# Recognition of Immunity Protein 22 by a Helical Minibinder

The target is immunity protein 22 from *Clostridium*, and the sequence used here may be a single domain of it. Its binding site is a mixed surface of loops, strand and helices, on which acidic side chains and serines lie among tyrosines and aliphatic residues. The binder is a 65-residue miniprotein that meets this surface with its second and third helices.

Target sequence: MEIEGVVSLWGGNFNSIIELENYVSLGYTADGDQIYSKFANEFDFGHTDDDSIEYEFYKEQLVSIEVLLKSVSYSEIISDRFKNLLGKNKFDKPVNAIVLLYDYKHEEDIISSDNVKYIGCVSYL

Starting binder: MSKFEEFRRRMQATETEEEADAVKAEFRAWLAARPDTDEDLRAAKPYMRFMHVYRVQLRILRELQ

The structures and binding effects described here, however plausible, are computed and have not been measured. Each variant is made from the running best, initially the starting binder, and is compared with it. Edits are carried forward only when the variant ranks higher.

## 1. H52S

Per the model, binding after H52S moves sharply downward relative to the running best. The binder's His52, in helix 3, rests against the target's Glu54, Ser71 and Val72 and hydrogen-bonds to the backbone of Tyr55 and Ser71. It thus bridges a strand and a loop of the target. The serine variant cannot be placed reliably, probably because so short a side chain cannot span that gap.

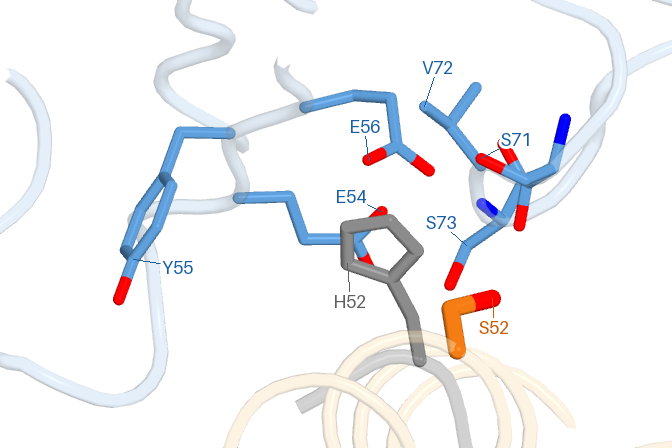
H52S laid onto the earlier pose, with the old side chain in gray, the new one in orange and target residues, including Glu54, Tyr55 and Ser71, in blue. Dashes in these pictures mark polar contacts in a single prediction; only those that persist from model to model count as bonds in the text.

## 2. I60L

In silico, the I60L variant's affinity declines steeply relative to the running best. Ile60, late in the binder's helix 3, lies against Ile17 and Glu21 on a target helix. Leucine has the same size and similar hydrophobicity, yet no dependable complex is found. The fit appears to rest on shape, since isoleucine branches one carbon nearer the backbone.

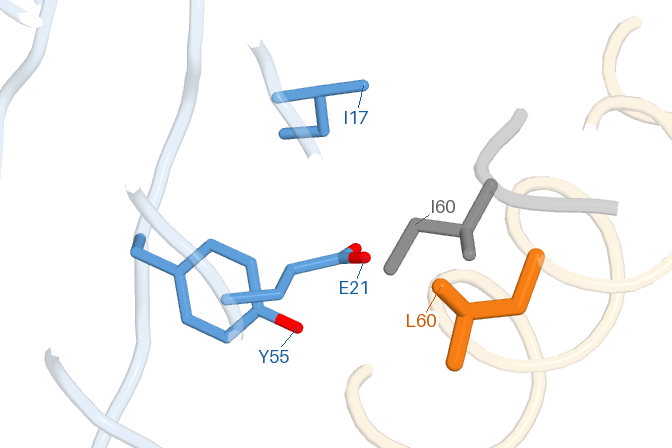
I60L beside the target's Ile17, Glu21 and Tyr55.

## 3. R28H/R59K

Predicted affinity for the target after R28H/R59K is greatly reduced. The binder's Arg28, in helix 2, hydrogen-bonds to the target backbone at Lys70 and Val72. Its Arg59, in helix 3, contacts the target's Ile17, forms a salt bridge with Glu56 and bonds to the backbone of Phe57. Both edits remove a guanidinium group and shorten the side chain, and the variant has no well-defined binding mode. Either edit, or both, could be responsible.

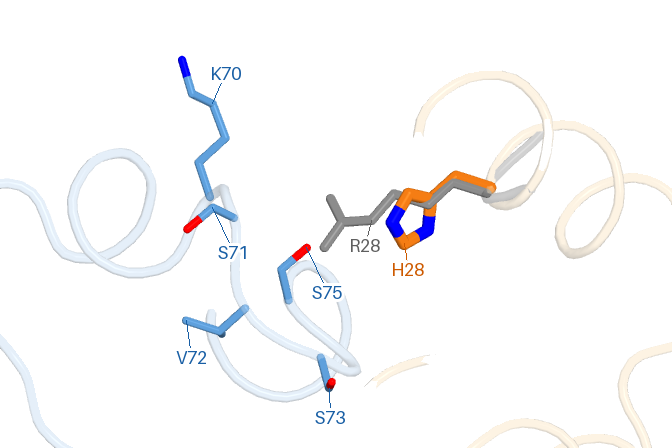
R28H laid onto the earlier pose, near the target's Lys70, Val72 and Ser75.

## 4. R28D

The model classes the affinity of R28D as severely compromised. The binder's Arg28 donates hydrogen bonds to the target backbone at Lys70 and Val72, whereas an aspartate side chain normally only accepts them. No convincing complex emerges. A carboxylate is likely a poor partner for the carbonyl oxygens of this segment.

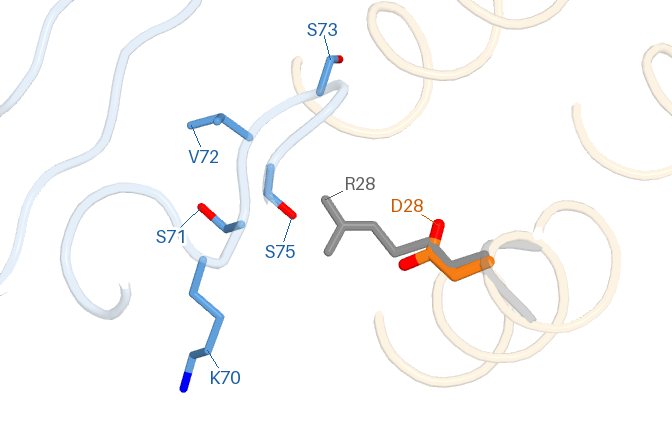
R28D laid onto the earlier pose, near the target's Lys70, Ser71 and Val72.

## 5. H52T

The computed effect of H52T on binding is strongly negative. The edit removes the binder's imidazole from between the target's Tyr55 and Ser71, leaving the binder's placement uncertain. Threonine's extra methyl group does not rescue the loss seen with serine, which suggests that a small hydroxyl side chain cannot stand in for the ring.

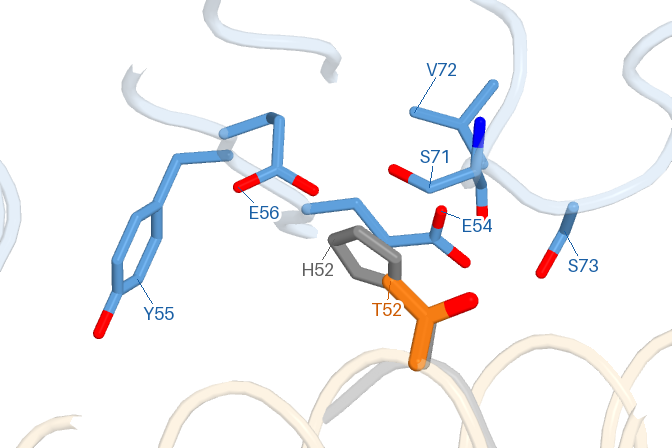
H52T laid onto the earlier pose, among the target's Glu54, Tyr55, Ser71 and Val72.

## 6. R42I

Per the model, binding after R42I falls far below that of the running best. Arg42, early in the binder's helix 3, forms a salt bridge with the target's Glu4 and leans on Leu125. Isoleucine could in principle offer the nonpolar contact, but the variant has no trustworthy docked structure. The lost charge pair is a likely cause.

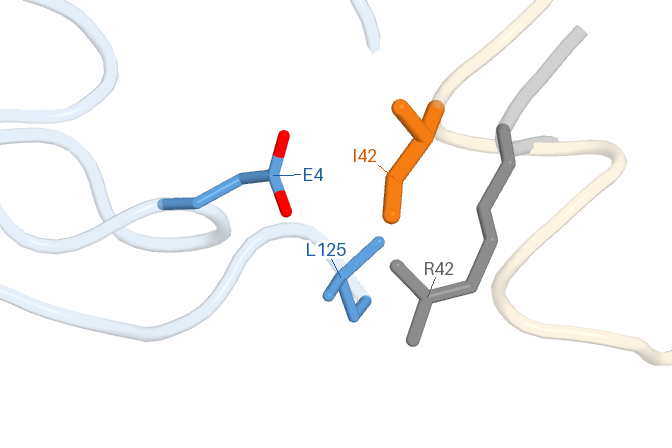
R42I beside the target's Glu4 and Leu125.

## 7. M48V/E63L

In silico, the M48V/E63L variant's affinity drops heavily against the running best. Both positions belong to the binder's helix 3. Met48 lies over the target's Ser73 and Tyr74, with a backbone hydrogen bond to Ser73, while the binder's Glu63 only grazes the target's Ile17. The new contacts cannot be assigned. Valine may be too short to replace methionine, although the edits are not tested separately.

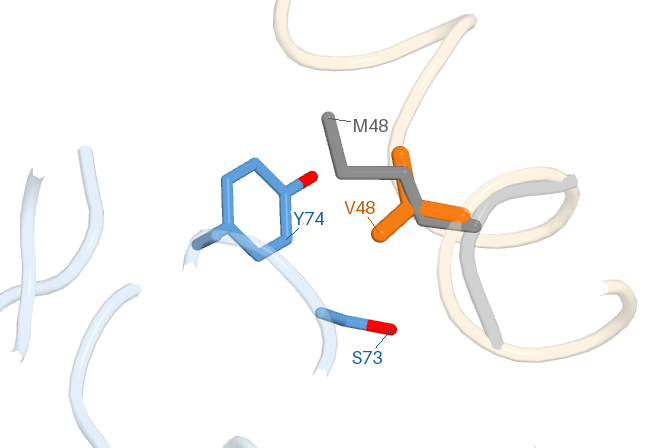
M48V laid onto the earlier pose, next to the target's Ser73 and Tyr74.

## 8. D21E/M48R

Modelled affinity after D21E/M48R is much reduced. The binder's Asp21, in helix 2, has no persistent partner, whereas its Met48 covers the target's Ser73 and Tyr74. The variant does not settle into a clear orientation. Placing a bulky charge in that close contact seems the likelier cause, though a cost from D21E cannot be excluded.

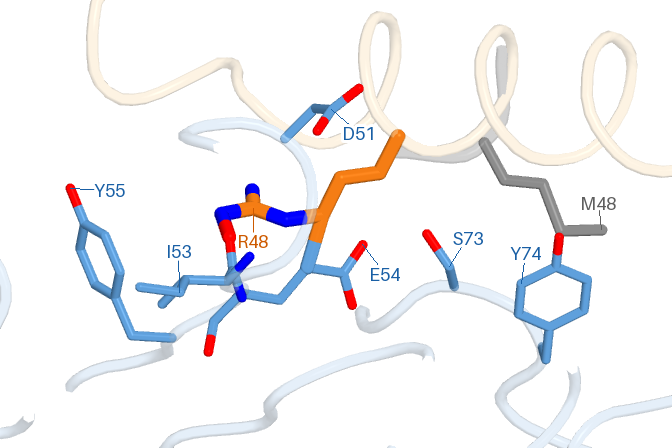
M48R among the target's Asp51, Glu54, Ser73 and Tyr74.

## 9. R28N/K45M

The model classes the affinity of R28N/K45M as improved, and this variant becomes the running best. Where the binder's Arg28 bonds to the target backbone at Lys70 and Val72, Asn28 bonds to it at Val72, Tyr74 and Ser75. It also nestles against Tyr74 and Ser75 and bonds to the Ser75 side chain. A compact amide, able both to donate and to accept, seems well suited to this exposed backbone.

In the binder's helix 3, Met45 gives up lysine's salt bridge to the target's Asp103 and hydrogen bond to Tyr124, but stays against Tyr74 and Tyr124 and adds Tyr102. Elsewhere, the binder's Lys24 gains a salt bridge to the target's Glu54 and a hydrogen bond to Ser73, while binder residues Met48 and Arg49 lose hydrogen bonds. This variant alone cannot apportion the gain between its edits.

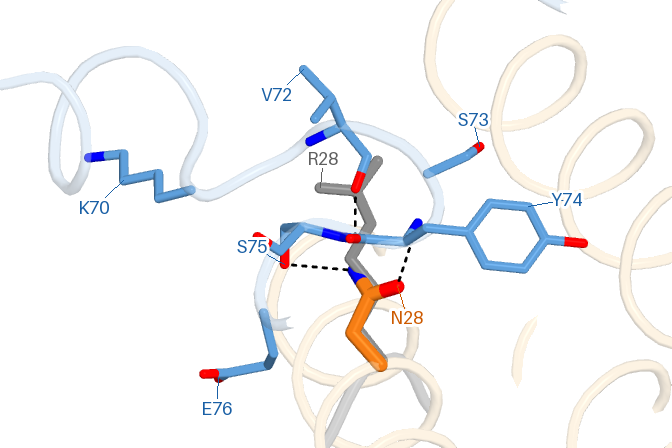
R28N with the old binder laid onto the new pose, near the target's Lys70, Val72, Tyr74 and Ser75.

## 10. D38V

The predicted effect of D38V on binding is positive, and the edit is carried forward. At the start of the binder's helix 3, Asp38 just brushes the target's Leu125, and Val38 makes similarly light contact with Glu4. The interface shifts elsewhere: binder Asn28 gains a bond to the backbone of target Ser71, binder Leu41 meets target Tyr124, and binder Met45 meets target Asp51. The binder's Lys24 loses contacts, including its salt bridge. Removing a negative charge near the target's Glu4 may help, but the local contact is too slight to settle the cause.

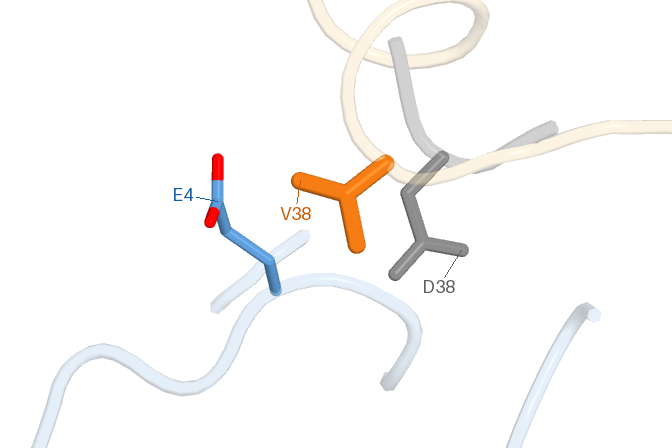
D38V with the old binder laid onto the new pose, near the target's Glu4.

## 11. M45K

Per the model, binding after M45K moves neither up nor down to any clear extent, so the running best keeps methionine. The binder's Met45 now rests on the target's Asp51 and Tyr102. Lysine instead forms salt bridges with the target's Asp49 and Asp103, lies along Asp51 and Ser52, and hydrogen-bonds to Ser52. Nonpolar contact and charge pairing appear roughly interchangeable here, hinting that R28N supplies the gain in variant 9.

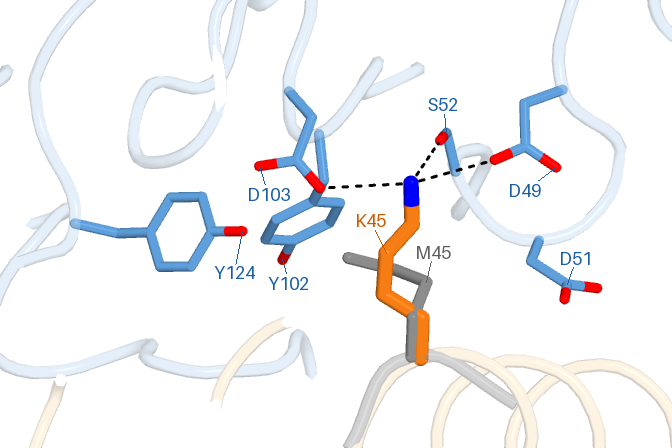
M45K among the target's Asp49, Asp51, Ser52, Tyr102 and Asp103.

## 12. M48D/E63V

In silico, the M48D/E63V variant's affinity declines drastically. In the running best, the binder's Met48 sits against the target's Ser73, Tyr74 and Tyr102, and the binder's Glu63 against the target's Ile17. No reliable arrangement is found for the variant. A short carboxylate would plausibly lose the aromatic contact and be repelled by nearby target acids, though E63V may also contribute.

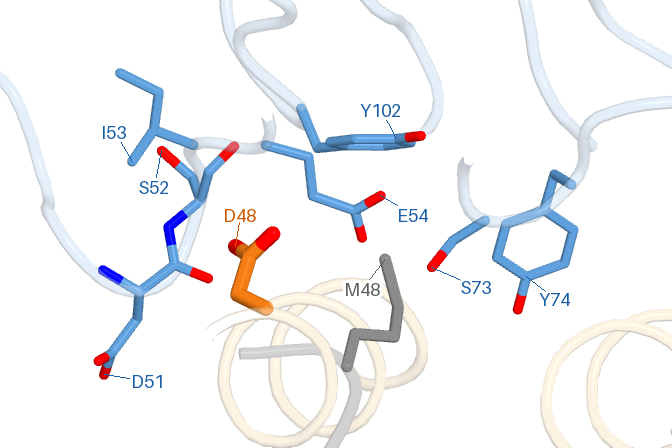
M48D laid onto the earlier pose, among the target's Asp51, Glu54, Ser73, Tyr74 and Tyr102.

## 13. N28R

Expected affinity for the target after N28R is reduced. The binder's Asn28 bonds to the target backbone at Ser71 and Val72, while the restored arginine bonds to the Lys70 backbone and to Ser75. Binder Leu41 moves from target Tyr124 to Tyr74 and Ile77, binder Lys24 loses its bond to target Ser73, and binder Leu31 leaves target Tyr74. This single reversal isolates the advantage of asparagine, whose shorter side chain may let helix 2 sit more snugly against the target loop.

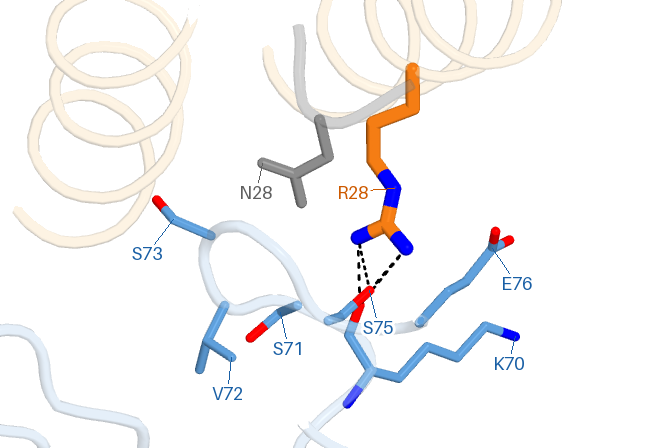
N28R near the target's Lys70, Ser71, Val72 and Ser75.

## 14. D36Y/E63L

The model classes the affinity of D36Y/E63L as badly compromised. Position 36, in the binder loop before helix 3, contacts the target's Leu125 as either aspartate or tyrosine. The binder's Glu63 lies against the target's Ile17, which leucine only skims. Nearby, binder Ile60 loses target Glu21 and binder Leu64 loses target Ile18, while the binder's Asn28 trades its backbone bond at target Ser71 for one at Tyr74. The end of helix 3 seems to loosen, but neither edit can be singled out.

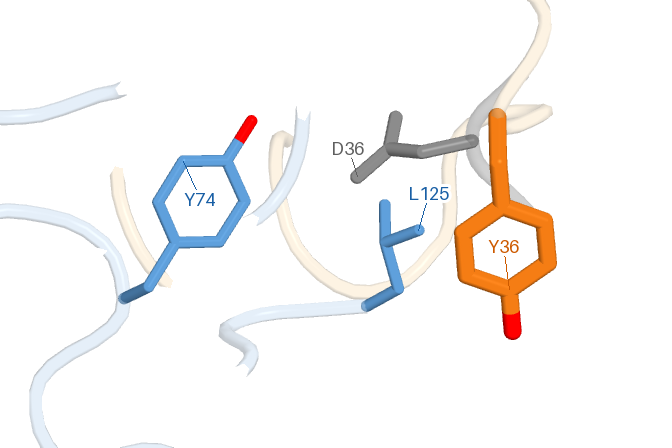
D36Y near the target's Tyr74 and Leu125.

## 15. D40S

The computed effect of D40S on binding is positive, and the variant becomes the running best. Neither aspartate nor serine holds a lasting target contact at this position, early in the binder's helix 3. Elsewhere, binder Leu31 gains target Ser73, binder Leu41 gains target Tyr74, and binder Met45 moves from target Asp51 to Ser52. Direct contacts do not explain the gain. Less negative charge facing an acidic target, or a subtle reseating of the helix, might.

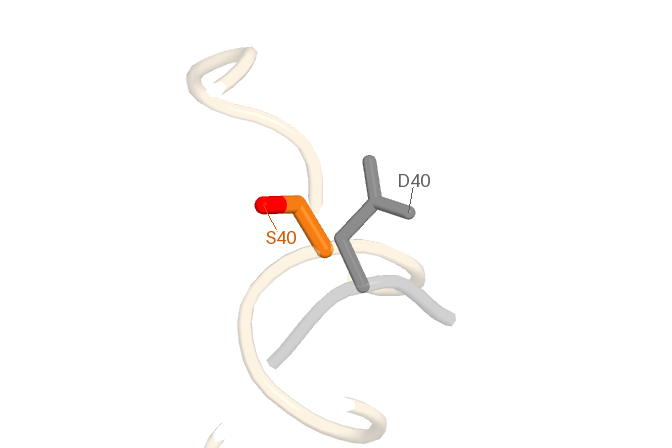
D40S, with no target residue close enough to be drawn.

## 16. H52K

Per the model, binding after H52K moves far downward from the running best. The binder's His52 now lies against the target's Glu54 and Tyr55 and bonds to the Tyr55 backbone. Lysine might seem a good partner for that glutamate, yet the variant yields no credible complex. Together with the serine and threonine variants, this suggests that the site needs the shape and bonding geometry of the imidazole.

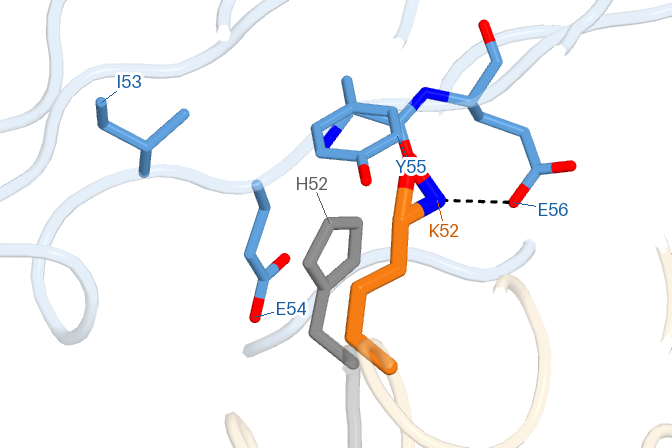
H52K beside the target's Ile53, Glu54, Tyr55 and Glu56.

## 17. R49L/L64F

In silico, the R49L/L64F variant's affinity falls steeply relative to the running best. Arg49, midway along the binder's helix 3, is in marginal contact with the target's Asp50 and Asp51. Leu64, at the end of that helix, rests on the target's Ile18. The variant's position on the target is unresolved. Losing a positive charge near the acidic loop, crowding Ile18 with a ring, or both could account for the decline.

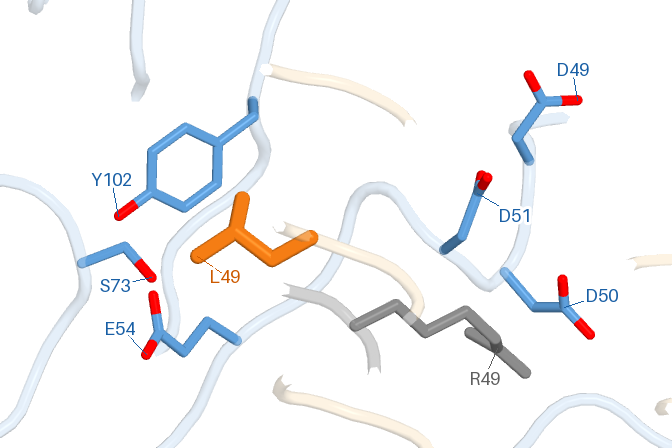
R49L near the target's Asp49, Asp50 and Asp51.

## The resulting design

The best design overall is variant 15, which carries R28N/D38V/D40S/K45M and is predicted to bind far better than the starting binder.

Final binder: MSKFEEFRRRMQATETEEEADAVKAEFNAWLAARPDTVESLRAAMPYMRFMHVYRVQLRILRELQ

Its interface is modelled with confidence. Helix 2 follows the target loop from Ser71 to Tyr74, while helix 3 runs from the target's Glu4 and Leu125, across the strand around Tyr55, to Ile17 and Ile18. One possible strain remains, as the binder's Arg62 lies close to the target's like-charged Lys59.

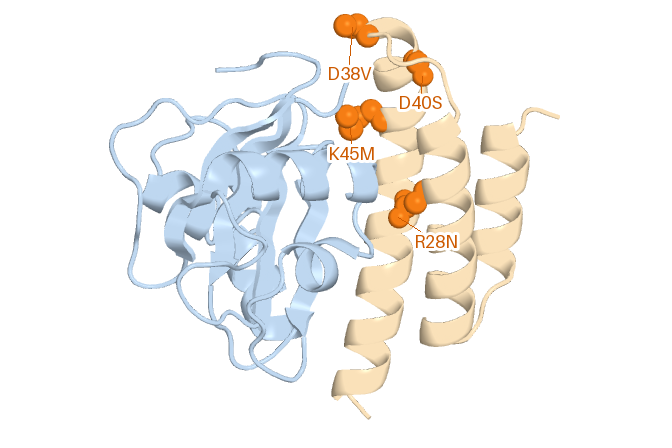
The whole final complex, with the target in pale blue, the binder in pale orange and the side chains that differ from the start as orange spheres.

## What this target wants from a binder

The predictions favor precise hydrogen bonding to the target's exposed backbone. Histidine at binder position 52 serves the strand at Tyr55, and serine, threonine and lysine all fare far worse. At binder position 28, asparagine suits the target's Ser71–Val72 segment better than arginine, and aspartate is best avoided.

They also favor nonpolar side chains of the proper shape. Isoleucine at binder position 60 fits the target helix far better than leucine. The binder's Leu31, Leu41 and Met48 gather around the target's Tyr74. Every variant that replaces the binder's Met48 or Glu63 ranks far lower, although always with a second edit, so keeping them is prudent. The same caution applies, on thinner evidence, to its Arg49, Arg59 and Leu64.

Finally, the predictions favor charges that suit an acidic surface. They prefer arginine to isoleucine at binder position 42, opposite the target's Glu4, and accept either methionine or lysine at 45. At binder positions 38 and 40, they favor avoiding aspartate, with neutral valine and serine respectively in its place.